# A nanobody against a Rhizobacter ATPase with chaperone activity

Target sequence, possibly one domain of the protein: MYDHNQLEIPDAFAALYLSPGGNRPTATRAAVTARYEFCEDLANHLGEYARTQLHQFELSEAEVLLRCHAGLAGGAAGVNPGETGWVIHRLAEIEGWVCPELPALT

Starting nanobody, numbered sequentially rather than by an antibody scheme: QVQLVESGGGLVQPGGSLRLSCAASRSISSGDPFGWYRQAPGKERESVASHFTRRVTNYADSVKGRFTISRDNAKNTVYLQMNSLKPEDTAVYYCTTFEPLEMLNSWGQGTQVTVSS

The target site comprised a helical stretch from Arg35 to Phe57, another from Arg67 to Gly74, and a loop of small residues, Gly75 to Gly78. Nothing was measured: every structure and outcome here came from structure prediction. Each mutant was compared with the baseline, the best design up to that point.

## CDR2 and CDR3 against the helices

The first mutant was Phe52→Trp + Phe98→Ser. In CDR2, Phe52 had packed against target Phe38, Asp41, Leu42 and His45; in CDR3, Phe98 had covered target Gly71, Leu72, Ala76 and Ala77. The pair was predicted to be damaging. The pose shifted, Trp52 moved toward target Leu46 and Leu72, and the binder's Arg55 lost its salt bridge. Ser98 hydrogen-bonded to the target's Gly71 backbone, probably a poor exchange for a buried ring.

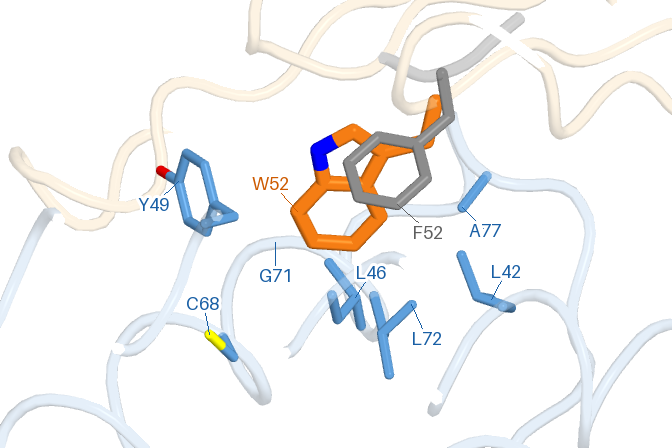
Phe52→Trp near target Leu42, Leu46 and Leu72, with the old binder laid onto the new pose (old side chain gray, new orange, target blue). Only one of the repeated predictions is pictured each time, with dashes for its possible hydrogen bonds; the description keeps to bonds found in a majority of the models.

Phe98→Trp + Pro100→Leu replaced the same ring and a CDR3 proline that touched target Tyr49. This was predicted to be advantageous and became the baseline. In a shifted pose, Trp98 contacted target Leu46, Cys68, Gly71 and Leu72, while Leu100 packed on Leu46 and Tyr49 and made a backbone hydrogen bond to Gln53. Fuller hydrophobic packing between the helices apparently outweighed losing the binder's Arg55 salt bridge.

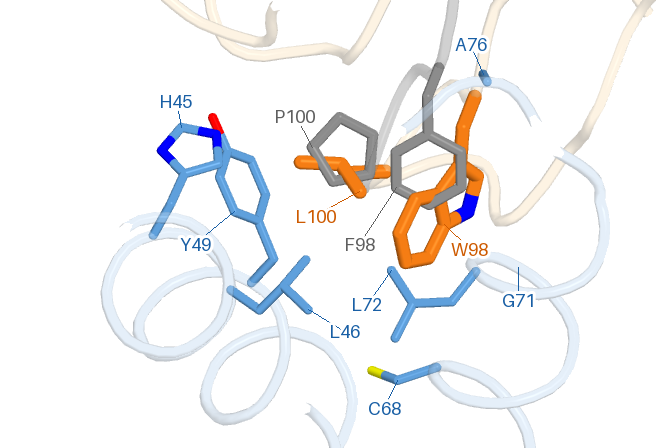
Phe98→Trp + Pro100→Leu beside target Leu46, Tyr49, Cys68 and Leu72.

Asn58→Asp + Leu100→Phe altered that leucine and a CDR2 residue resting on target Phe38. The predicted effect was severely damaging. Asp58 formed a salt bridge with target Arg35, but Phe100 left target Leu46 for Arg67 and Cys68 and lost the backbone bond. The ring may have fitted poorly, and an exposed salt bridge often repays little.

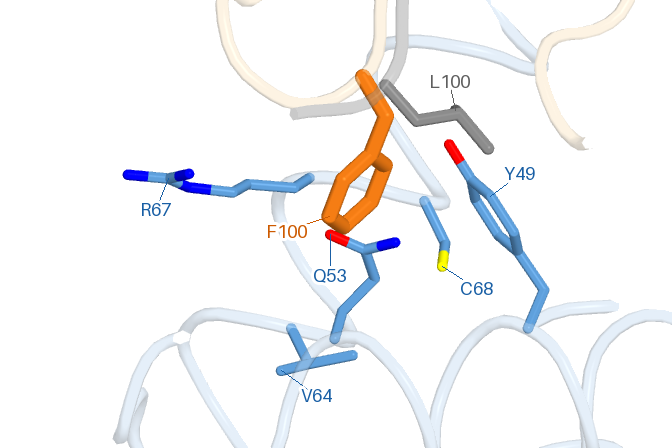
Leu100→Phe near target Tyr49, Arg67 and Cys68, with the old binder laid onto the new pose.

Next came Phe34→Val + Phe52→Ile. CDR1's Phe34 only grazed target Ala76, whereas Phe52 lay along the target's Phe38–His45 face. The combination was predicted to be advantageous and was carried forward. Val34 remained marginal; Ile52 kept target Phe38, Leu42 and His45 and exchanged Asp41 for Ala77. A compact branched side chain may fit better between helix and loop, although neither substitution was tried alone.

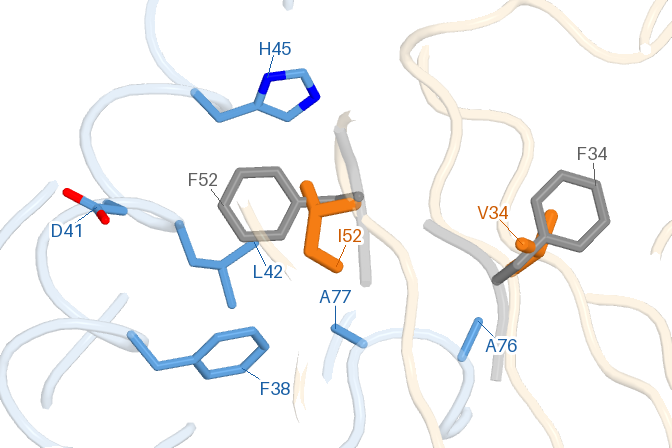
Phe34→Val + Phe52→Ile with target Phe38, Leu42, His45 and Ala77.

## The edge of the Gly75–Gly78 loop and the Tyr49 patch

In Ser50→Asp + Leu101→Tyr, the CDR2 serine had hydrogen-bonded to the backbone of target Ala76, Ala77 and Gly78, and the CDR3 leucine had packed on target Tyr49 and Thr52. The mutant was predicted to be severely damaging. No reliable pose emerged, so contacts could not explain it, though a carboxylate could be unwelcome near backbone carbonyls.

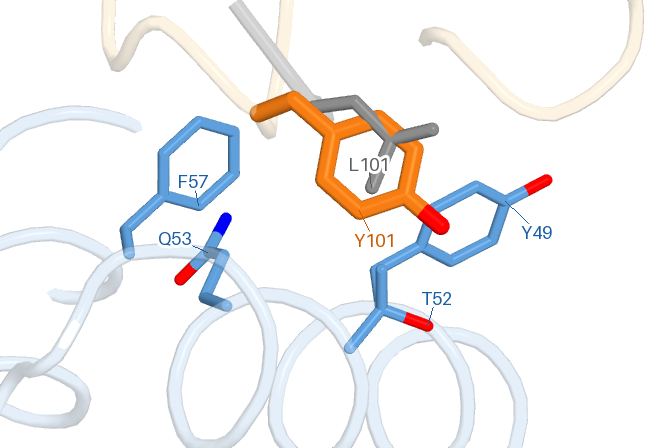
Leu101→Tyr near target Tyr49 and Thr52, with the mutant laid onto the earlier design's pose.

Val34→Pro + Ser50→His changed the same serine and the valine skimming target Ala76. The prediction was that this would be damaging. Pro34 made no stable contact. His50 reached target Phe38 and still bonded to the loop, but no longer at Gly78, and the binder's Ile52 lost target Ala77. The imidazole may have crowded its neighbor, or proline may have strained CDR1.

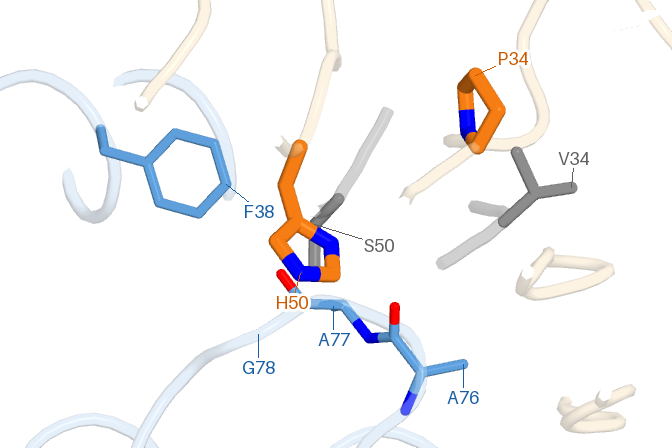
Val34→Pro + Ser50→His beside target Phe38, Ala76, Ala77 and Gly78.

Gly31→Pro + Leu101→Val involved a CDR1 glycine whose backbone bonded to target His45, and the leucine on target Tyr49 and Thr52. These substitutions were predicted to be damaging. Pro31 kept the bond and added target Tyr49. Val101 gained a backbone bond to target Gln53 but lost its packing, and Leu100 came off target Leu46, suggesting that valine was too short to seat CDR3.

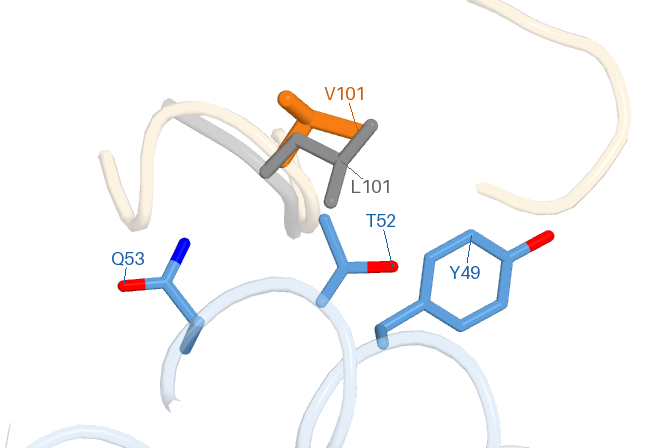
Leu101→Val near target Tyr49, Thr52 and Gln53.

## CDR1 and CDR3 around His45 and Leu46

Pro33→Ile + Thr53→Ser replaced a CDR1 contact with target Ala76 and Ala77 and a CDR2 contact with target His45. Predicted to be advantageous, this mutant became the baseline. Ile33 retained both alanines and reached His45, which Ser53 now only brushed. Isoleucine plausibly bridged loop and helix, with the smaller serine making room.

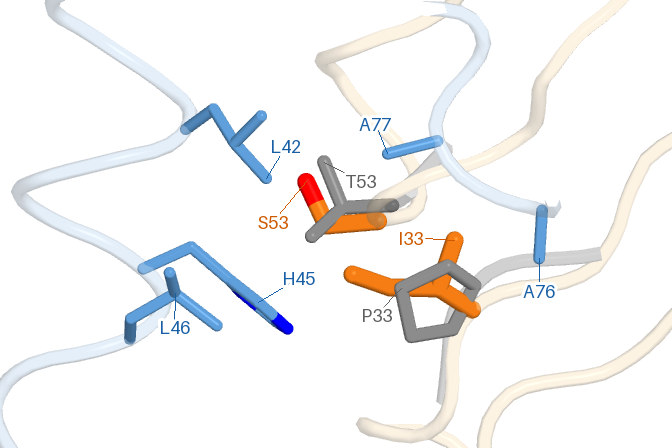
Pro33→Ile + Thr53→Ser around target His45, Ala76 and Ala77.

Gly31→Leu + Leu100→Ala took away the glycine bonded to target His45 and the leucine on target Leu46 and Tyr49. The result was predicted to be severely damaging. Leu31 moved to target Glu48 and Tyr49, Ile33 lost target His45, and Ala100 could not reach target Leu46. Added bulk in CDR1 and a gap under CDR3 could both have contributed.

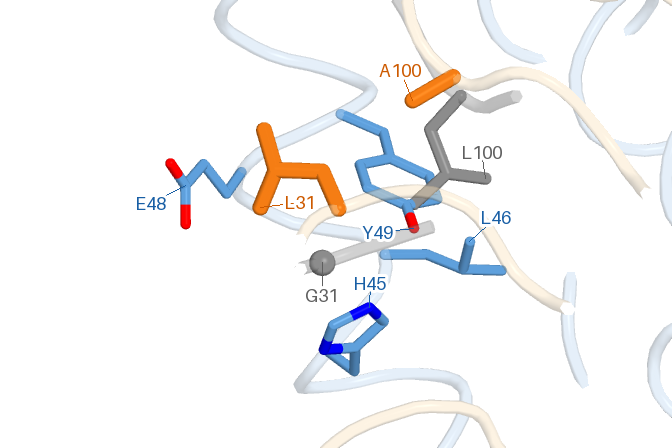
Gly31→Leu + Leu100→Ala near target His45, Leu46, Glu48 and Tyr49.

Before Ile33→Met + Met103→Glu, the isoleucine spanned target His45, Ala76 and Ala77, and CDR3's methionine lay against target Gln53, Phe57 and Arg67. This pair was predicted to be severely damaging. Without a trustworthy pose the cause was unclear, but the nearby target arginine evidently did not make glutamate a safe choice in this combination.

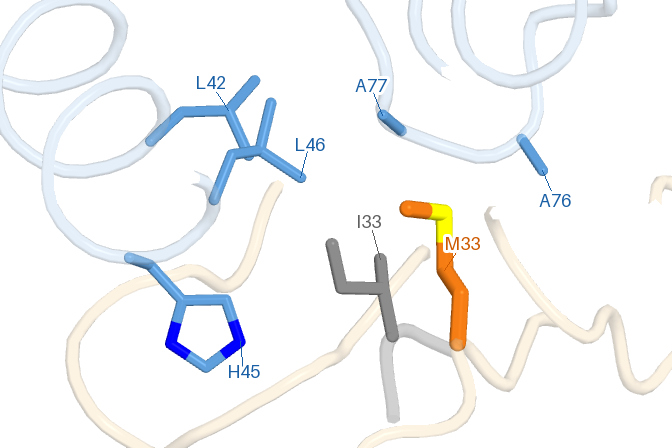
Ile33→Met near target His45, Ala76 and Ala77.

Trp98→Arg + Leu100→Val changed both residues that covered target Leu46. It was predicted to be damaging. The pose shifted: Arg98 bonded to the backbone of target Gly71 and Ala73, and Val100 moved to target Cys68 and Gly71. The new polar bonds probably could not replace the hydrophobic filling between the helices.

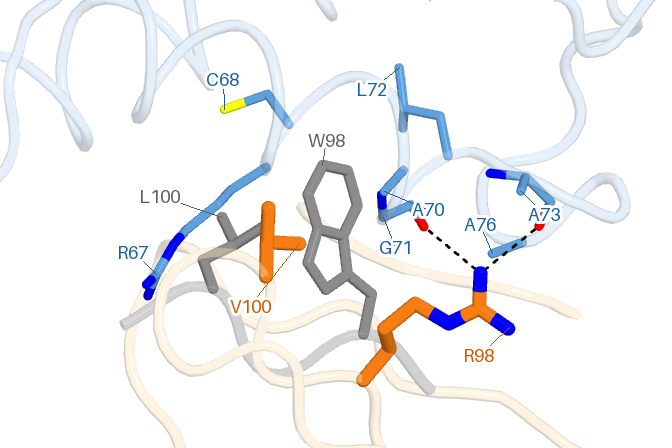
Trp98→Arg + Leu100→Val beside target Cys68, Gly71 and Ala73.

Leu101→Tyr + Asn105→Tyr replaced the leucine on target Tyr49 and Thr52 and a CDR3 asparagine that touched target Gly74 and bonded to the Gly71 backbone. The predicted outcome was severely damaging. Tyr101 made only glancing contacts, Tyr105 kept the packing without the bond, and Leu100 lost its bond to target Gln53. Both mutants carrying Tyr101 fared badly, hinting that its ring fitted poorly.

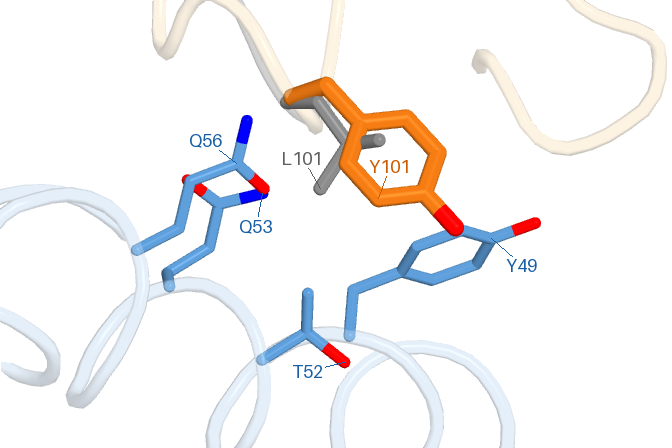
Leu101→Tyr near target Tyr49, Thr52, Gln53 and Gln56.

Gly31→Asn + Leu100→Asn put amides at the binder's contacts with target His45 and with Leu46 and Tyr49. This was predicted to be severely damaging. Asn31 lost the backbone bond, and Ile33 left target His45. Asn100 retained target Tyr49 and Gln53 but not Leu46, presumably because a polar group suits that nonpolar surface poorly.

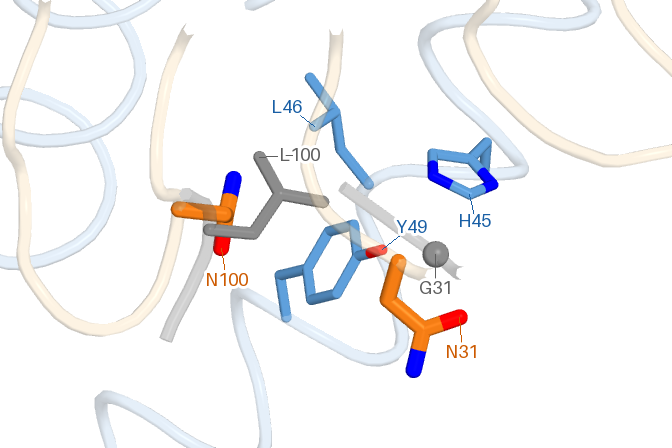
Gly31→Asn + Leu100→Asn near target His45, Leu46 and Tyr49.

## Contacts spanning loop and helices

Ser50→Asn + Leu100→Ile altered the serine bonded to the target loop and the leucine on target Leu46 and Tyr49. The substitutions were predicted to be tolerated, with essentially no change, so the baseline stayed. Asn50 kept a bond to target Ala76, and Ile100 reproduced leucine's contacts. Similar chemistry likely sufficed at both positions.

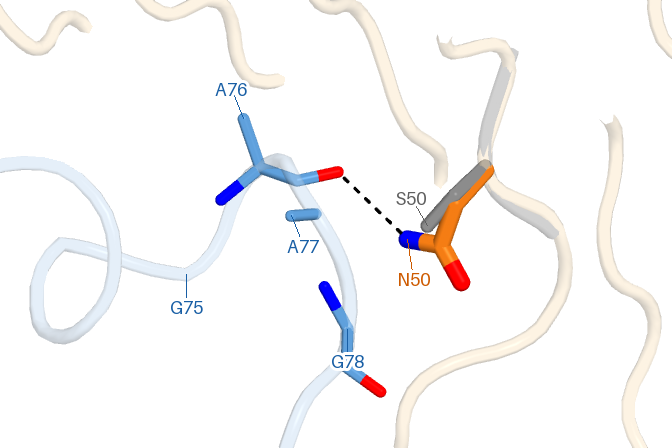
Ser50→Asn beside the target's Gly75–Gly78 loop.

Gly35→Leu + Leu100→Ile paired the same leucine substitution with one at a CDR1 glycine that scarcely touched target Ala76. The mutant was predicted to be severely damaging. Leu35 packed on that alanine, but the pose shifted, Ile100 moved to target Cys68, and framework Tyr37 lost its bond to target Gly75. Since Ile100 had just been tolerated, crowding by Leu35 was the likelier cause.

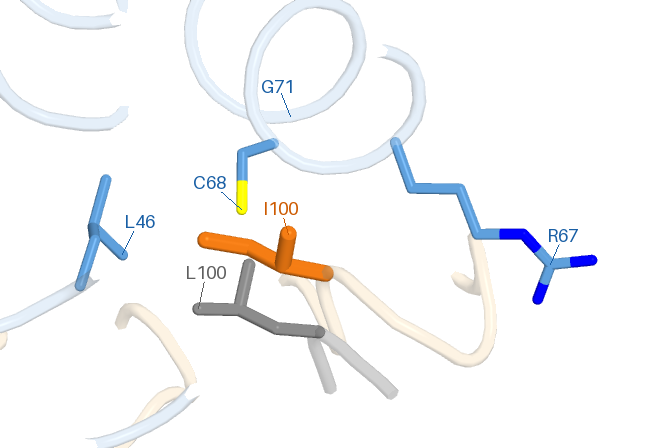
Leu100→Ile near target Leu46 and Cys68, with the old binder laid onto the new pose.

Ile33→Leu + Asn105→Ser changed the residue linking target His45 to the loop and the one bonded to target Gly71. Severely damaging was the predicted verdict. Leu33 held only the target alanines, Ser105 made no lasting contact, and Ser50 lost bonds to target Ala76 and Gly78. Branching at position 33 and reach at 105 may both matter.

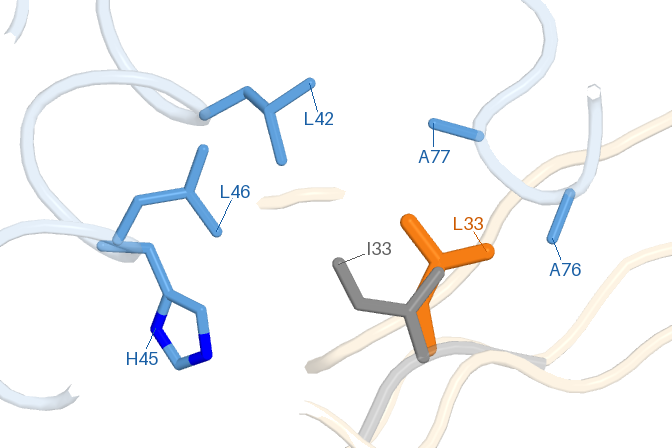
Ile33→Leu near target His45, Ala76 and Ala77.

In Gly31→Val + Ile52→Tyr, the glycine had bonded to target His45, and the isoleucine had touched target Phe38, Leu42, His45 and Ala77. The pair was predicted to be severely damaging. Tyr52 gained hydrogen bonds to target Asp41 and Leu42 but lost Ala77, Val31 had no persistent contact, and Ser50 again lost loop bonds. Extra bulk possibly pushed the binder away from the loop.

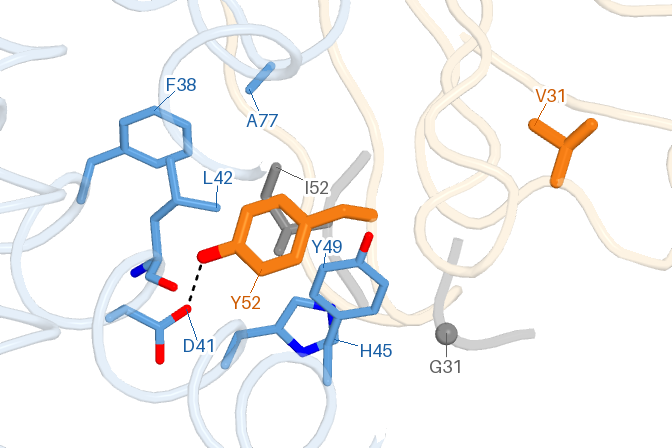
Gly31→Val + Ile52→Tyr near target Asp41, Leu42, His45 and Ala77.

Thr96→Val + Leu100→Phe changed CDR3 residues lying on target Ala76 and on target Leu46 and Tyr49. This was predicted to be severely damaging. Both new residues kept their predecessors' contacts, which therefore offered no explanation, though Phe100 had also appeared in an earlier poor mutant.

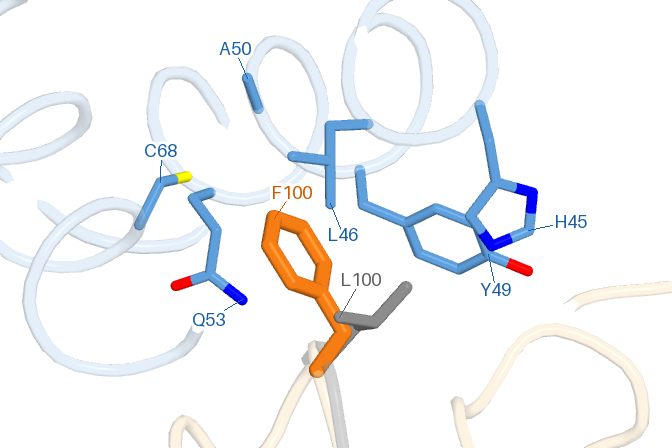
Leu100→Phe beside target Leu46, Tyr49 and Gln53.

## What the target wants from a binder

The best design carried Pro33→Ile + Phe34→Val + Phe52→Ile + Thr53→Ser + Phe98→Trp + Pro100→Leu. It was predicted to be far better than the start, with a confidently modelled interface.

Final sequence: QVQLVESGGGLVQPGGSLRLSCAASRSISSGDIVGWYRQAPGKERESVASHISRRVTNYADSVKGRFTISRDNAKNTVYLQMNSLKPEDTAVYYCTTWELLEMLNSWGQGTQVTVSS

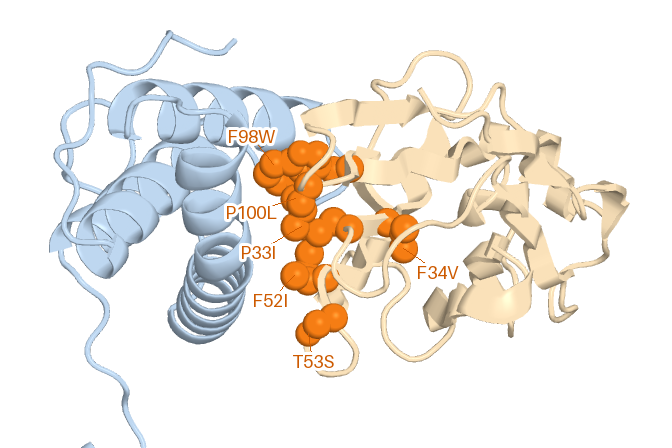
The final complex, with the target pale blue, the binder pale orange and side chains that differ from the start as orange spheres.

Because substitutions came in pairs, single-position preferences are inferences. The predictions favor hydrophobic filling between the target's helices: binder Trp98 against Leu46, Cys68 and Leu72, and leucine or possibly isoleucine at 100 against Leu46 and Tyr49. Binder Leu101 and Met103 extend that cover toward target Thr52 and Phe57, while isoleucines at 33 and 52 link target His45 to the alanines of the loop.

Around this core, the predictions favor hydrogen bonds to the target's exposed Gly71–Gly78 backbone, supplied by binder Ser50, Asn105 and framework Tyr37 and Trp107, along with glycine at binder positions 31 and 35. They disfavor small or charged residues at 98, short or polar ones at 100, aromatic rings at 52, 100 and 101, and acidic substitutions at 50, 58 and 103. A new hydrogen bond or salt bridge generally did not compensate for lost hydrophobic fit.